User: Here is the target, the type III secretion chaperone SycN: MTWIDTSVDDFCRGMGLDAVDFSSAGRVQLGFEQSGTLHIEKYQDRLFLMLARPLDWRQSSEPLKRALSFCHAGQGWPFLIKAGLLDDQTLVLCAQIVGEDVTLPTIEQAFNLLVRLHDEVANV

And here is the starting minibinder, 87 residues long: GLTREERFDLGLDRIAQAIKKVYAEGTEEAQQELIDALAAFNKEFAPDTEDPERYLSAIASIKGKPHSFDVLVNKNGDVKIEPLKLN

Modelled complex:
């Protein structure tokens, strides 16, 4: 059990989840009705928050291009932001947190940023 | 010739198309196209820093596979691909 595991467990508990065992699996998935599906995964000494939303990217590359431009380092985000595709109609945005910076507040900041960026990709 | 802004947009388009092709085809050729697109973009548009985390990277997936990949390519073409267990 590390402070990373504790921080993720605290985040999940704050979201109303009781039986999360992040320390065992190194990952967790949270479904939000409007915000999308949040995947949290620990890999090496980093934490990945990956927010996935339906977005039909087959008809146009513009949403993916807009997402990639948000991820460019010149935007000045406090997290490394990445974009990608998860399936036929799903856009994923990822925030990466260096393990030494992982706390409940930084996880919340990253999640809120991903929600905002997804809203901006969709022009809402 | 093209402006810097136009080259930036075309670079992002090339990366976006490569991500879609990796998802749809999953071939080594498609993956190499993504790597080349990221390398070319980062060579021209990387910020003025030696921090590799400041380079544009991508998360790629392949249709029908259980894992996604974090694809990091620096401006010199050095590649780091790390599996992420999304699904």
């Amino acid at each position: 059990m590390t402070w990373i595991d504790t921080s993720v467990d605290d985040f999940c508990r704050g979201m109303g989840l009781d039986a999360v065992d992040f320390s065992s699996a190194g990952r967790v998935q949270l479904g939000f009705e409007q915000s999308g599906t949040l995947h949290i995964e620990k890999y090496q000494d980093r934490l990945f928050l990956m927010l996935a939303r339906p977005l039909d990217w087959r008809q146009s590359s513009e949403p993916l291009k807009r997402a990639l431009s948000f991820c460019h380092a010149g935007q000045g985000w406090p997290f490394l932001i990445k974009a990608g595709l998860l399936d036929d109609q799903t856009l994923v945005l990822c925030a990466q947190i260096v393990g030494e910076d992982v706390t409940l507040p930084t996880i919340e900041q990253a999640f809120n940023l991903l929600v905002r960026l997804h809203d901006e990709v969709a022009n809402v | 010739g093209l402006t810097r802004e136009e080259r930036f947009d075309l670079g992002l388009d090339r990366i976006a198309q490569a991500i879609k092709k990796v998802y749809a085809e999953g071939t080594e050729e498609a993956q190499q196209e993504l790597i080349d697109a990221l390398a070319a973009f980062n060579k021209e548009f990387a910020p003025d820093t030696e921090d590799p985390e400041r380079y544009l990277s991508a998360i790629a997936s392949i249709k029908g596979k259980p894992h996604s990949f974090d694809v990091l390519v620096n401006k010199n073409g050095d590649v780091k691909i790390e599996p992420l267990k999304l699904n």

Where do they meet?

Reply: The binder's first helix lies against a helical stretch of the target carrying Leu64, Lys65 and Leu68. Its first strand pairs with the target strand around Ala83, the preceding loop sits near target Cys71 and Ala73, and its tail reaches target Glu41 and Met50. All structures and binding effects here are computational predictions, not experimental measurements. Each design mutates the best binder so far, called the parent sequence.

User: Is Arg54 to Pro bad news for binding?

Reply: No, it is predicted to be very good news, and this becomes the parent sequence. Arginine in this loop rests against target Ala73, which proline only grazes. However, binder Tyr55 gains hydrogen bonds to target His72 and the Ala73 backbone, replacing contacts from binder Phe41, Phe45 and Pro47. Proline's rigidity probably helps by positioning its neighbour.

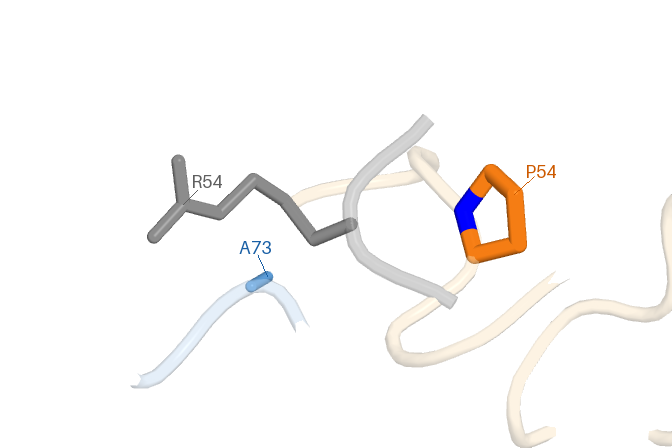
Arg54 to Pro near target Ala73, with the old side chain gray, the new one orange and the target blue. In every panel, a dashed line is a polar contact in that particular model; the description keeps to bonds found in a majority of the models.

User: Does the Ile59 to Asn variant retain less affinity than the parent sequence?

Reply: Yes, it is predicted to retain far less. This first-strand position keeps its backbone hydrogen bond to target Ala83 but loses its packing against target Lys82 and Cys94. Strand pairing apparently needs support from a hydrophobic side chain.

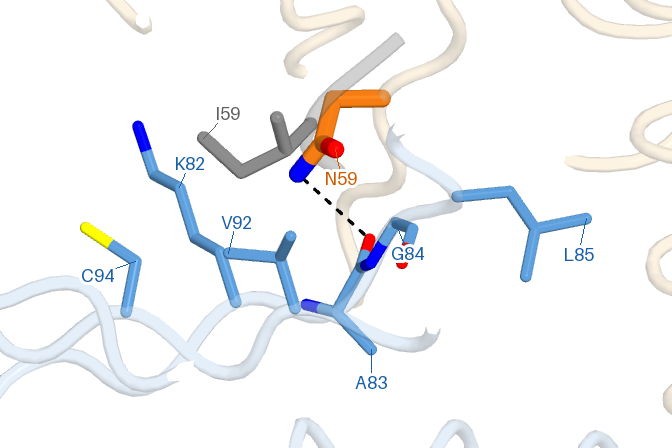
Ile59 to Asn beside target Lys82, Ala83 and Cys94.

User: Rank Leu86 to Phe against the parent sequence: which binds more strongly?

Reply: Neither; they look equivalent in the predictions, so leucine stays. Both tail residues lie against target His39 and Met50, and phenylalanine trades target Leu86 for Glu41. Either large hydrophobic group seems to fit.

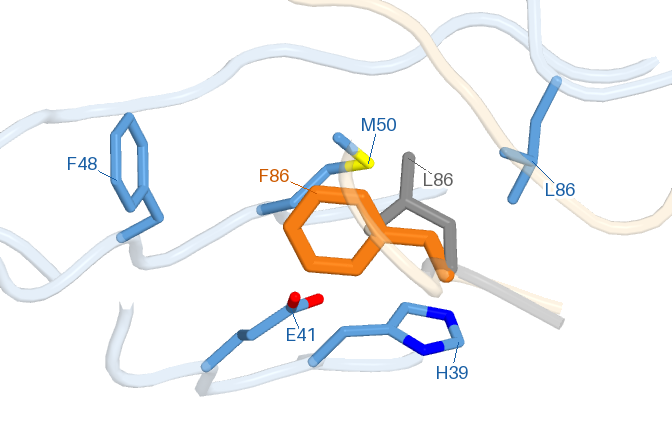
Binder Leu86 to Phe among target His39, Glu41, Met50 and Leu86.

User: Does Ile19 to Trp, together with Leu86 to Thr, improve binding?

Reply: No, predicted binding is much worse. In the first helix, tryptophan keeps isoleucine's contacts with target Leu64, Leu68 and Leu85 and also reaches Ala83 and Gly84. In the tail, threonine finds no lasting contact. Crowding, lost tail packing or both could be responsible.

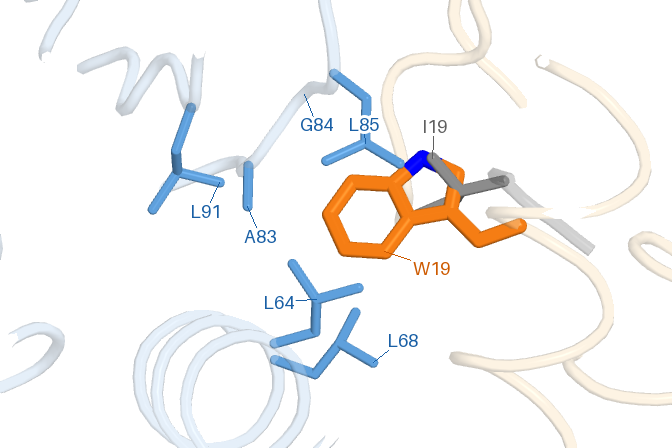
Ile19 to Trp among target Leu64, Leu68, Ala83, Gly84 and Leu85.

User: Is Gln17 to Glu bad news?

Reply: No, the prediction is neither good nor bad. Both helix residues hydrogen-bond to target Ser61, so the acid seems to do the amide's job. Binder Asp13 gains a salt bridge to target Lys65 without evident benefit.

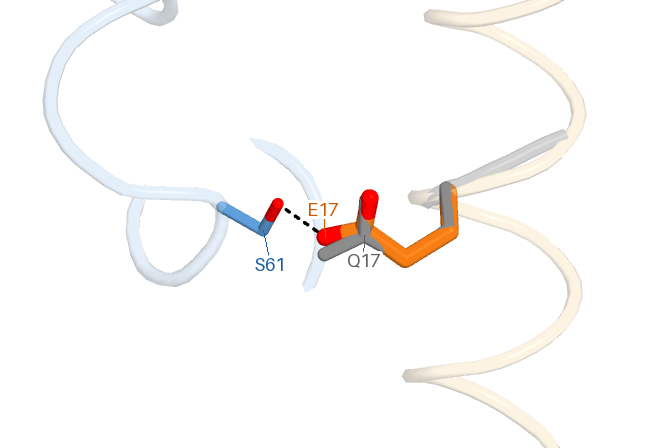
Gln17 to Glu beside target Ser61.

User: Does Lys85 to Ser retain less affinity?

Reply: No, computed affinity is about the same. This third-strand position stops leaning on target Arg27 but keeps its hydrogen bond to target Glu41. That bond uses the binder's backbone, which may explain the tolerance.

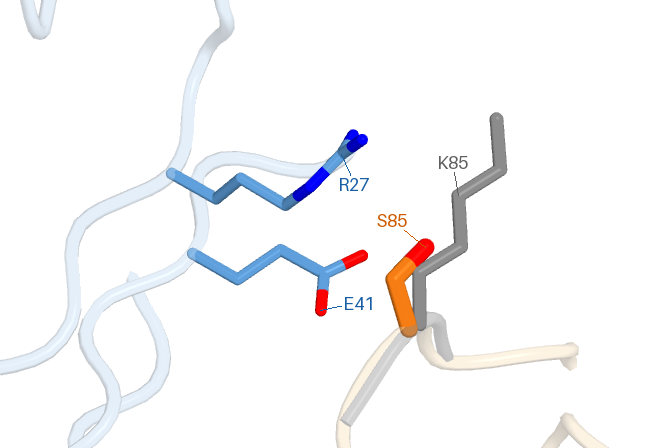
Lys85 to Ser near target Arg27 and Glu41.

User: Which binds more strongly, Lys20 to Asn or the parent sequence?

Reply: The parent sequence, by a wide predicted margin. Lysine extends from the first helix to lie against target Trp57, hydrogen-bonding to its backbone and to target Ser61. Asparagine may lack the reach, but the variant cannot be placed reliably, so its contacts are unknown.

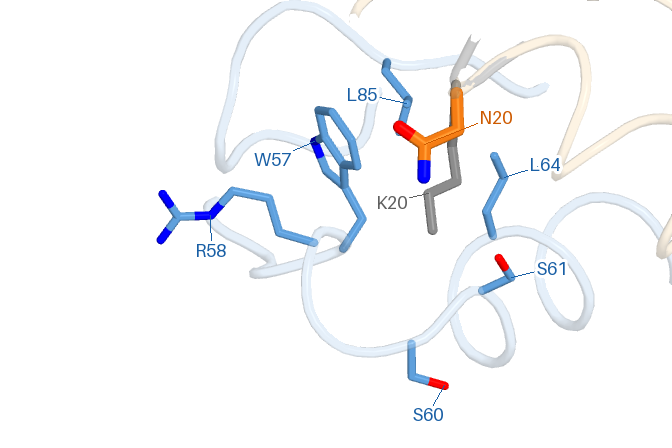
Lys20 to Asn, overlaid on the parent's pose, near target Trp57 and Ser61.

User: Does Leu56 to Met improve binding?

Reply: No, it is predicted to be roughly neutral. This loop residue still meets target Leu68 and His72, though no longer Cys71. Methionine seems an adequate hydrophobic substitute.

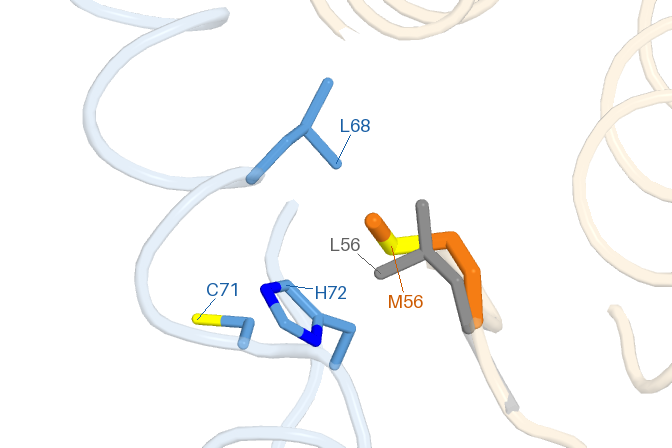
Leu56 to Met beside target Leu68, Cys71 and His72.

User: Is Ser57 to Phe bad news for binding?

Reply: Yes, very bad news in the predictions. Serine only brushes target Leu80, Lys82 and Ala83. With phenylalanine, which grazes target Cys71, the binder shifts: its Tyr55 loses the hydrogen bonds to target His72 and Ala73, and its Phe41, Phe45 and Pro47 resume their starting contacts. The ring probably does not fit the parent's loop arrangement.

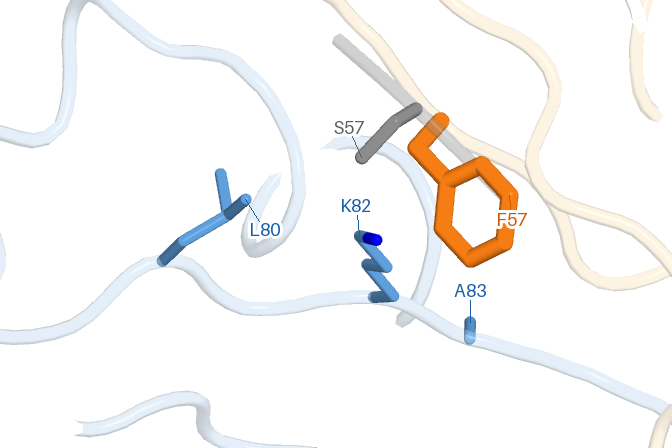
Ser57 to Phe near target Leu80, Lys82 and Ala83.

User: Does a design with Leu12 to His and Tyr23 to Arg retain less affinity?

Reply: Yes, far less is expected. In the parent's first helix, Leu12 touches target Lys65 and Ser69, while Tyr23 lies against target Trp57 and Asp87 and hydrogen-bonds to Asp88. The variant has no trustworthy placement. Losing nonpolar surface may hurt, but neither mutation can be blamed alone.

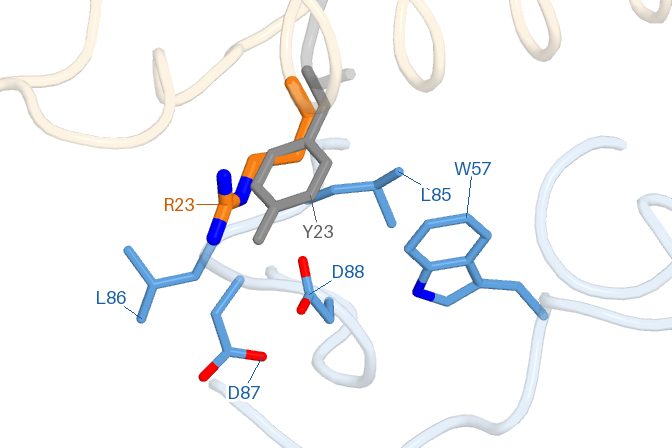
Tyr23 to Arg near target Trp57, Asp87 and Asp88.

User: How does Ala16 to Met rank against the parent sequence?

Reply: Their modelled binding is equivalent. Both helix residues contact target Leu64 and Lys65. Binder Gln17 and Lys20 lose their hydrogen bonds to the target, perhaps offset by gains such as a salt bridge from binder Asp13 to target Lys65.

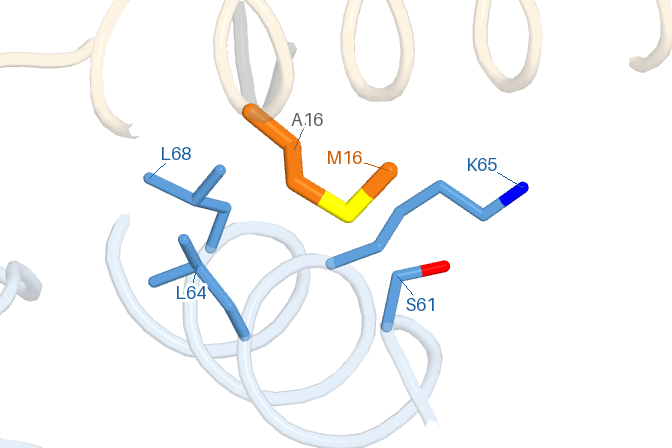
Ala16 to Met beside target Ser61, Leu64, Lys65 and Leu68.

User: Does Ile19 to Val improve binding?

Reply: No, it makes predicted binding much worse. Valine, one carbon smaller, still touches target Leu64 and Leu85 but falls short of Leu68. The binder's third strand also loses packing against target Tyr43 and Phe48. This hydrophobic patch seems to need isoleucine's reach.

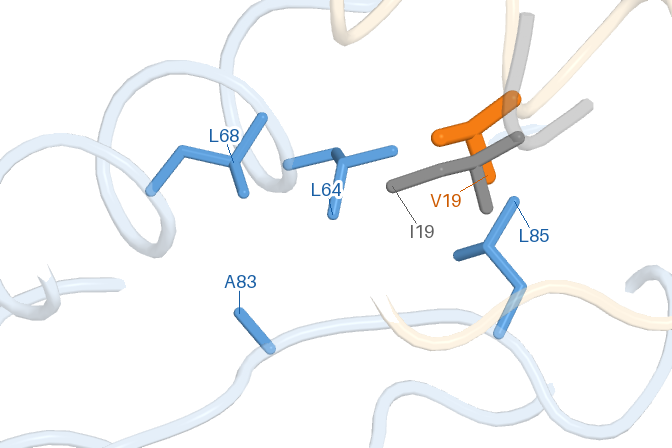
Ile19 to Val among target Leu64, Leu68 and Leu85.

User: Is Tyr23 to Leu, combined with Leu84 to Ile, bad news?

Reply: No, it is predicted to be good news, and both mutations enter the parent sequence. Leu23 gives up tyrosine's hydrogen bonds to target Asp88 and settles against target Leu85 and Asp87. In the third strand, Ile84 keeps target Phe48 and adds Tyr43. Better hydrophobic packing is plausible at either site, but their contributions cannot be separated.

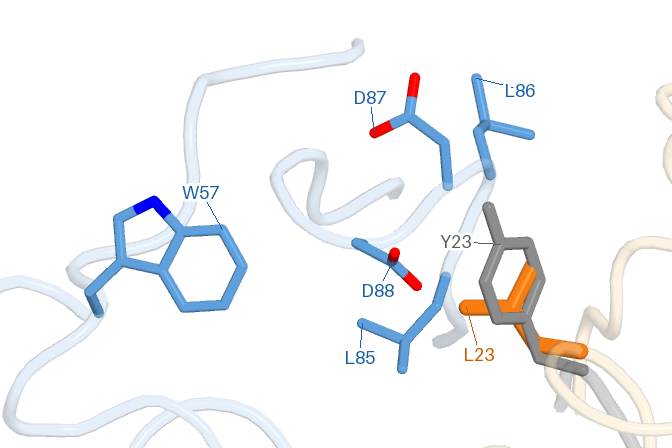
Tyr23 to Leu near target Trp57, Leu85, Asp87 and Asp88.

User: Does Pro83 to Ile retain less affinity than this new parent sequence?

Reply: No, it is predicted to hold more, and it is carried forward. Neither residue makes lasting contact with the target, and binder Phe8 loses target His72, so the contacts do not explain the gain. Isoleucine may simply suit the third strand better, since proline lacks a backbone hydrogen-bond donor.

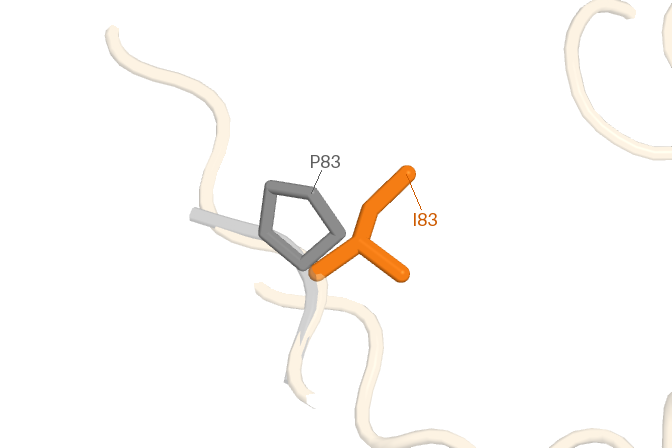
Pro83 to Ile, with no target residue close enough to draw.

User: Rank Leu56 to Ser plus Ser61 to Val against the parent sequence.

Reply: They look equivalent in predicted strength. Ser56 only skims target Leu68, Cys71 and His72, where leucine nestles. In the first strand, Val61 stays against target Leu86 but loses the hydrogen bond to its backbone. Either those interactions matter little or the mutations offset each other.

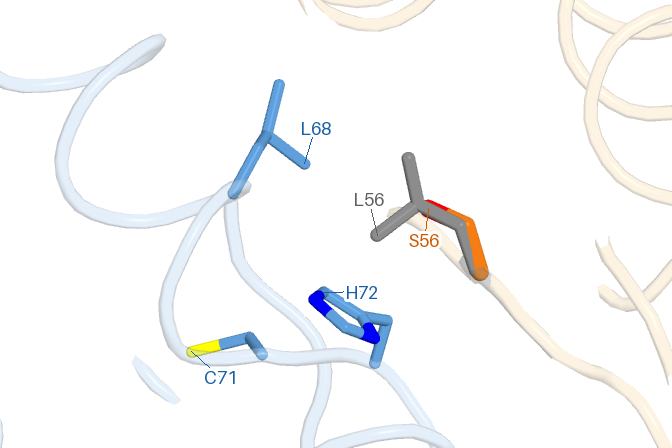
Leu56 to Ser beside target Leu68, Cys71 and His72.

User: Does Asp9 to Tyr with Leu86 to Val improve binding?

Reply: No, computed binding is far worse. In the parent, Asp9 on the first helix forms a salt bridge with target Lys65, and the tail's Leu86 rests on target Glu41, Phe48 and Met50. Tyrosine removes the charge and valine shortens the side chain. Either might matter, but the variant's position is too uncertain to tell.

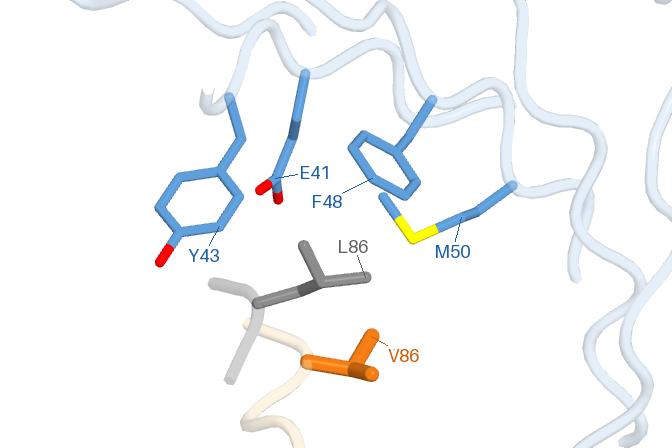
Binder Leu86 to Val near target Glu41, Tyr43, Phe48 and Met50.

User: Is Ile15 to Lys bad news?

Reply: Yes, the predicted loss is large. Isoleucine in the first helix sits against target Leu68, which lysine scarcely touches, and binder Tyr55 loses its hold on target His72. A charge is probably unwelcome beside this hydrophobic patch.

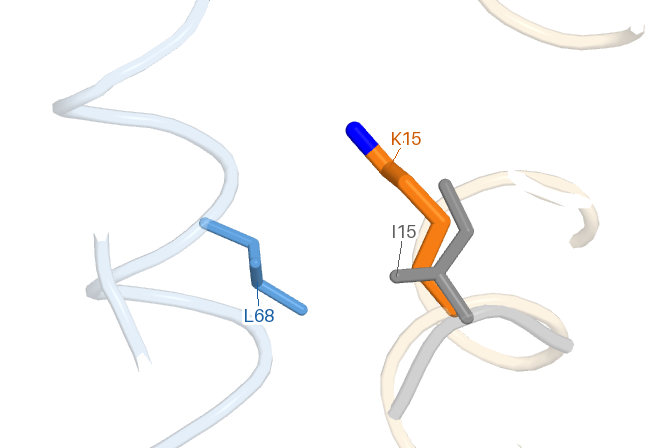
Ile15 to Lys beside target Leu68.

User: Does Ala16 to Gly retain less affinity?

Reply: No, it is expected to retain about the same. Contact with target Leu64 fades, while binder Lys20 picks up that residue and lets go of target Trp57 and Ser61. With methionine also neutral, position 16 seems tolerant of size.

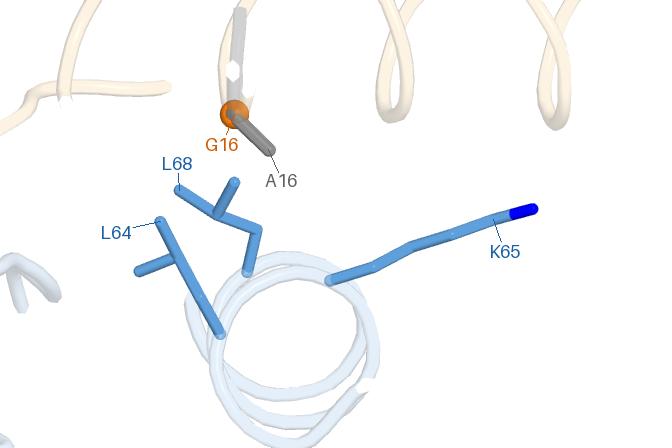
Ala16 to Gly near target Leu64, Lys65 and Leu68.

User: Which binds more strongly, Ala58 to Pro or the parent sequence?

Reply: The parent sequence is predicted to bind far more strongly. Neither residue has much direct contact, but binder Ile15, Leu23 and Ile59 lose packing against target Leu68, Trp57 and Ala83, respectively. Proline may distort the start of the first strand and disturb how the helix sits.

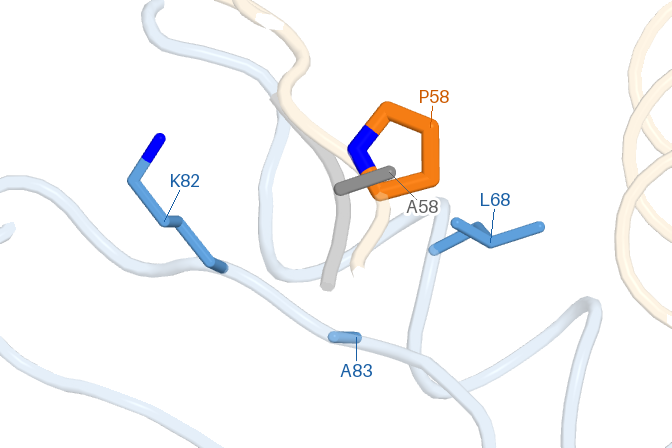
Ala58 to Pro near target Leu68, Lys82 and Ala83.

User: Which design ranks best overall?

Reply: The one combining Arg54 to Pro, Tyr23 to Leu, Leu84 to Ile and Pro83 to Ile. It is predicted to bind far better than the start, with a confidently modelled interface.

Its sequence is: GLTREERFDLGLDRIAQAIKKVLAEGTEEAQQELIDALAAFNKEFAPDTEDPEPYLSAIASIKGKPHSFDVLVNKNGDVKIEIIKLN

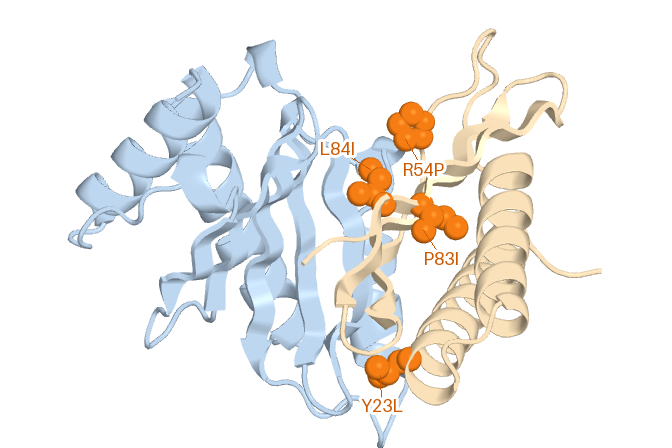
The whole complex, with the target pale blue, the binder pale orange and side chains that differ from the start as orange spheres.

User: What does this target want from a binder?

Reply: The predictions favor a hydrophobic helix face against target Leu64, Leu68 and Leu85, with isoleucine at binder positions 15 and 19 and the long Lys20 alongside. In the binder's loop, they favor Pro54 and a small residue at 57, with Tyr55 meeting target His72 and Ala73. In its strands, they favor Ile59 for both pairing and packing, and isoleucine over proline at 83. Binder Leu23 and Ile84 are favored as a pair. Leucine or phenylalanine suits binder position 86, though the evidence against smaller residues comes only from double mutations.

Binder positions 16, 17, 56 and 85 appear more forgiving. The predictions argue against a charge at 15, shorter side chains at 19 or 20, bulk at 57, proline at 58 and a polar residue at 59.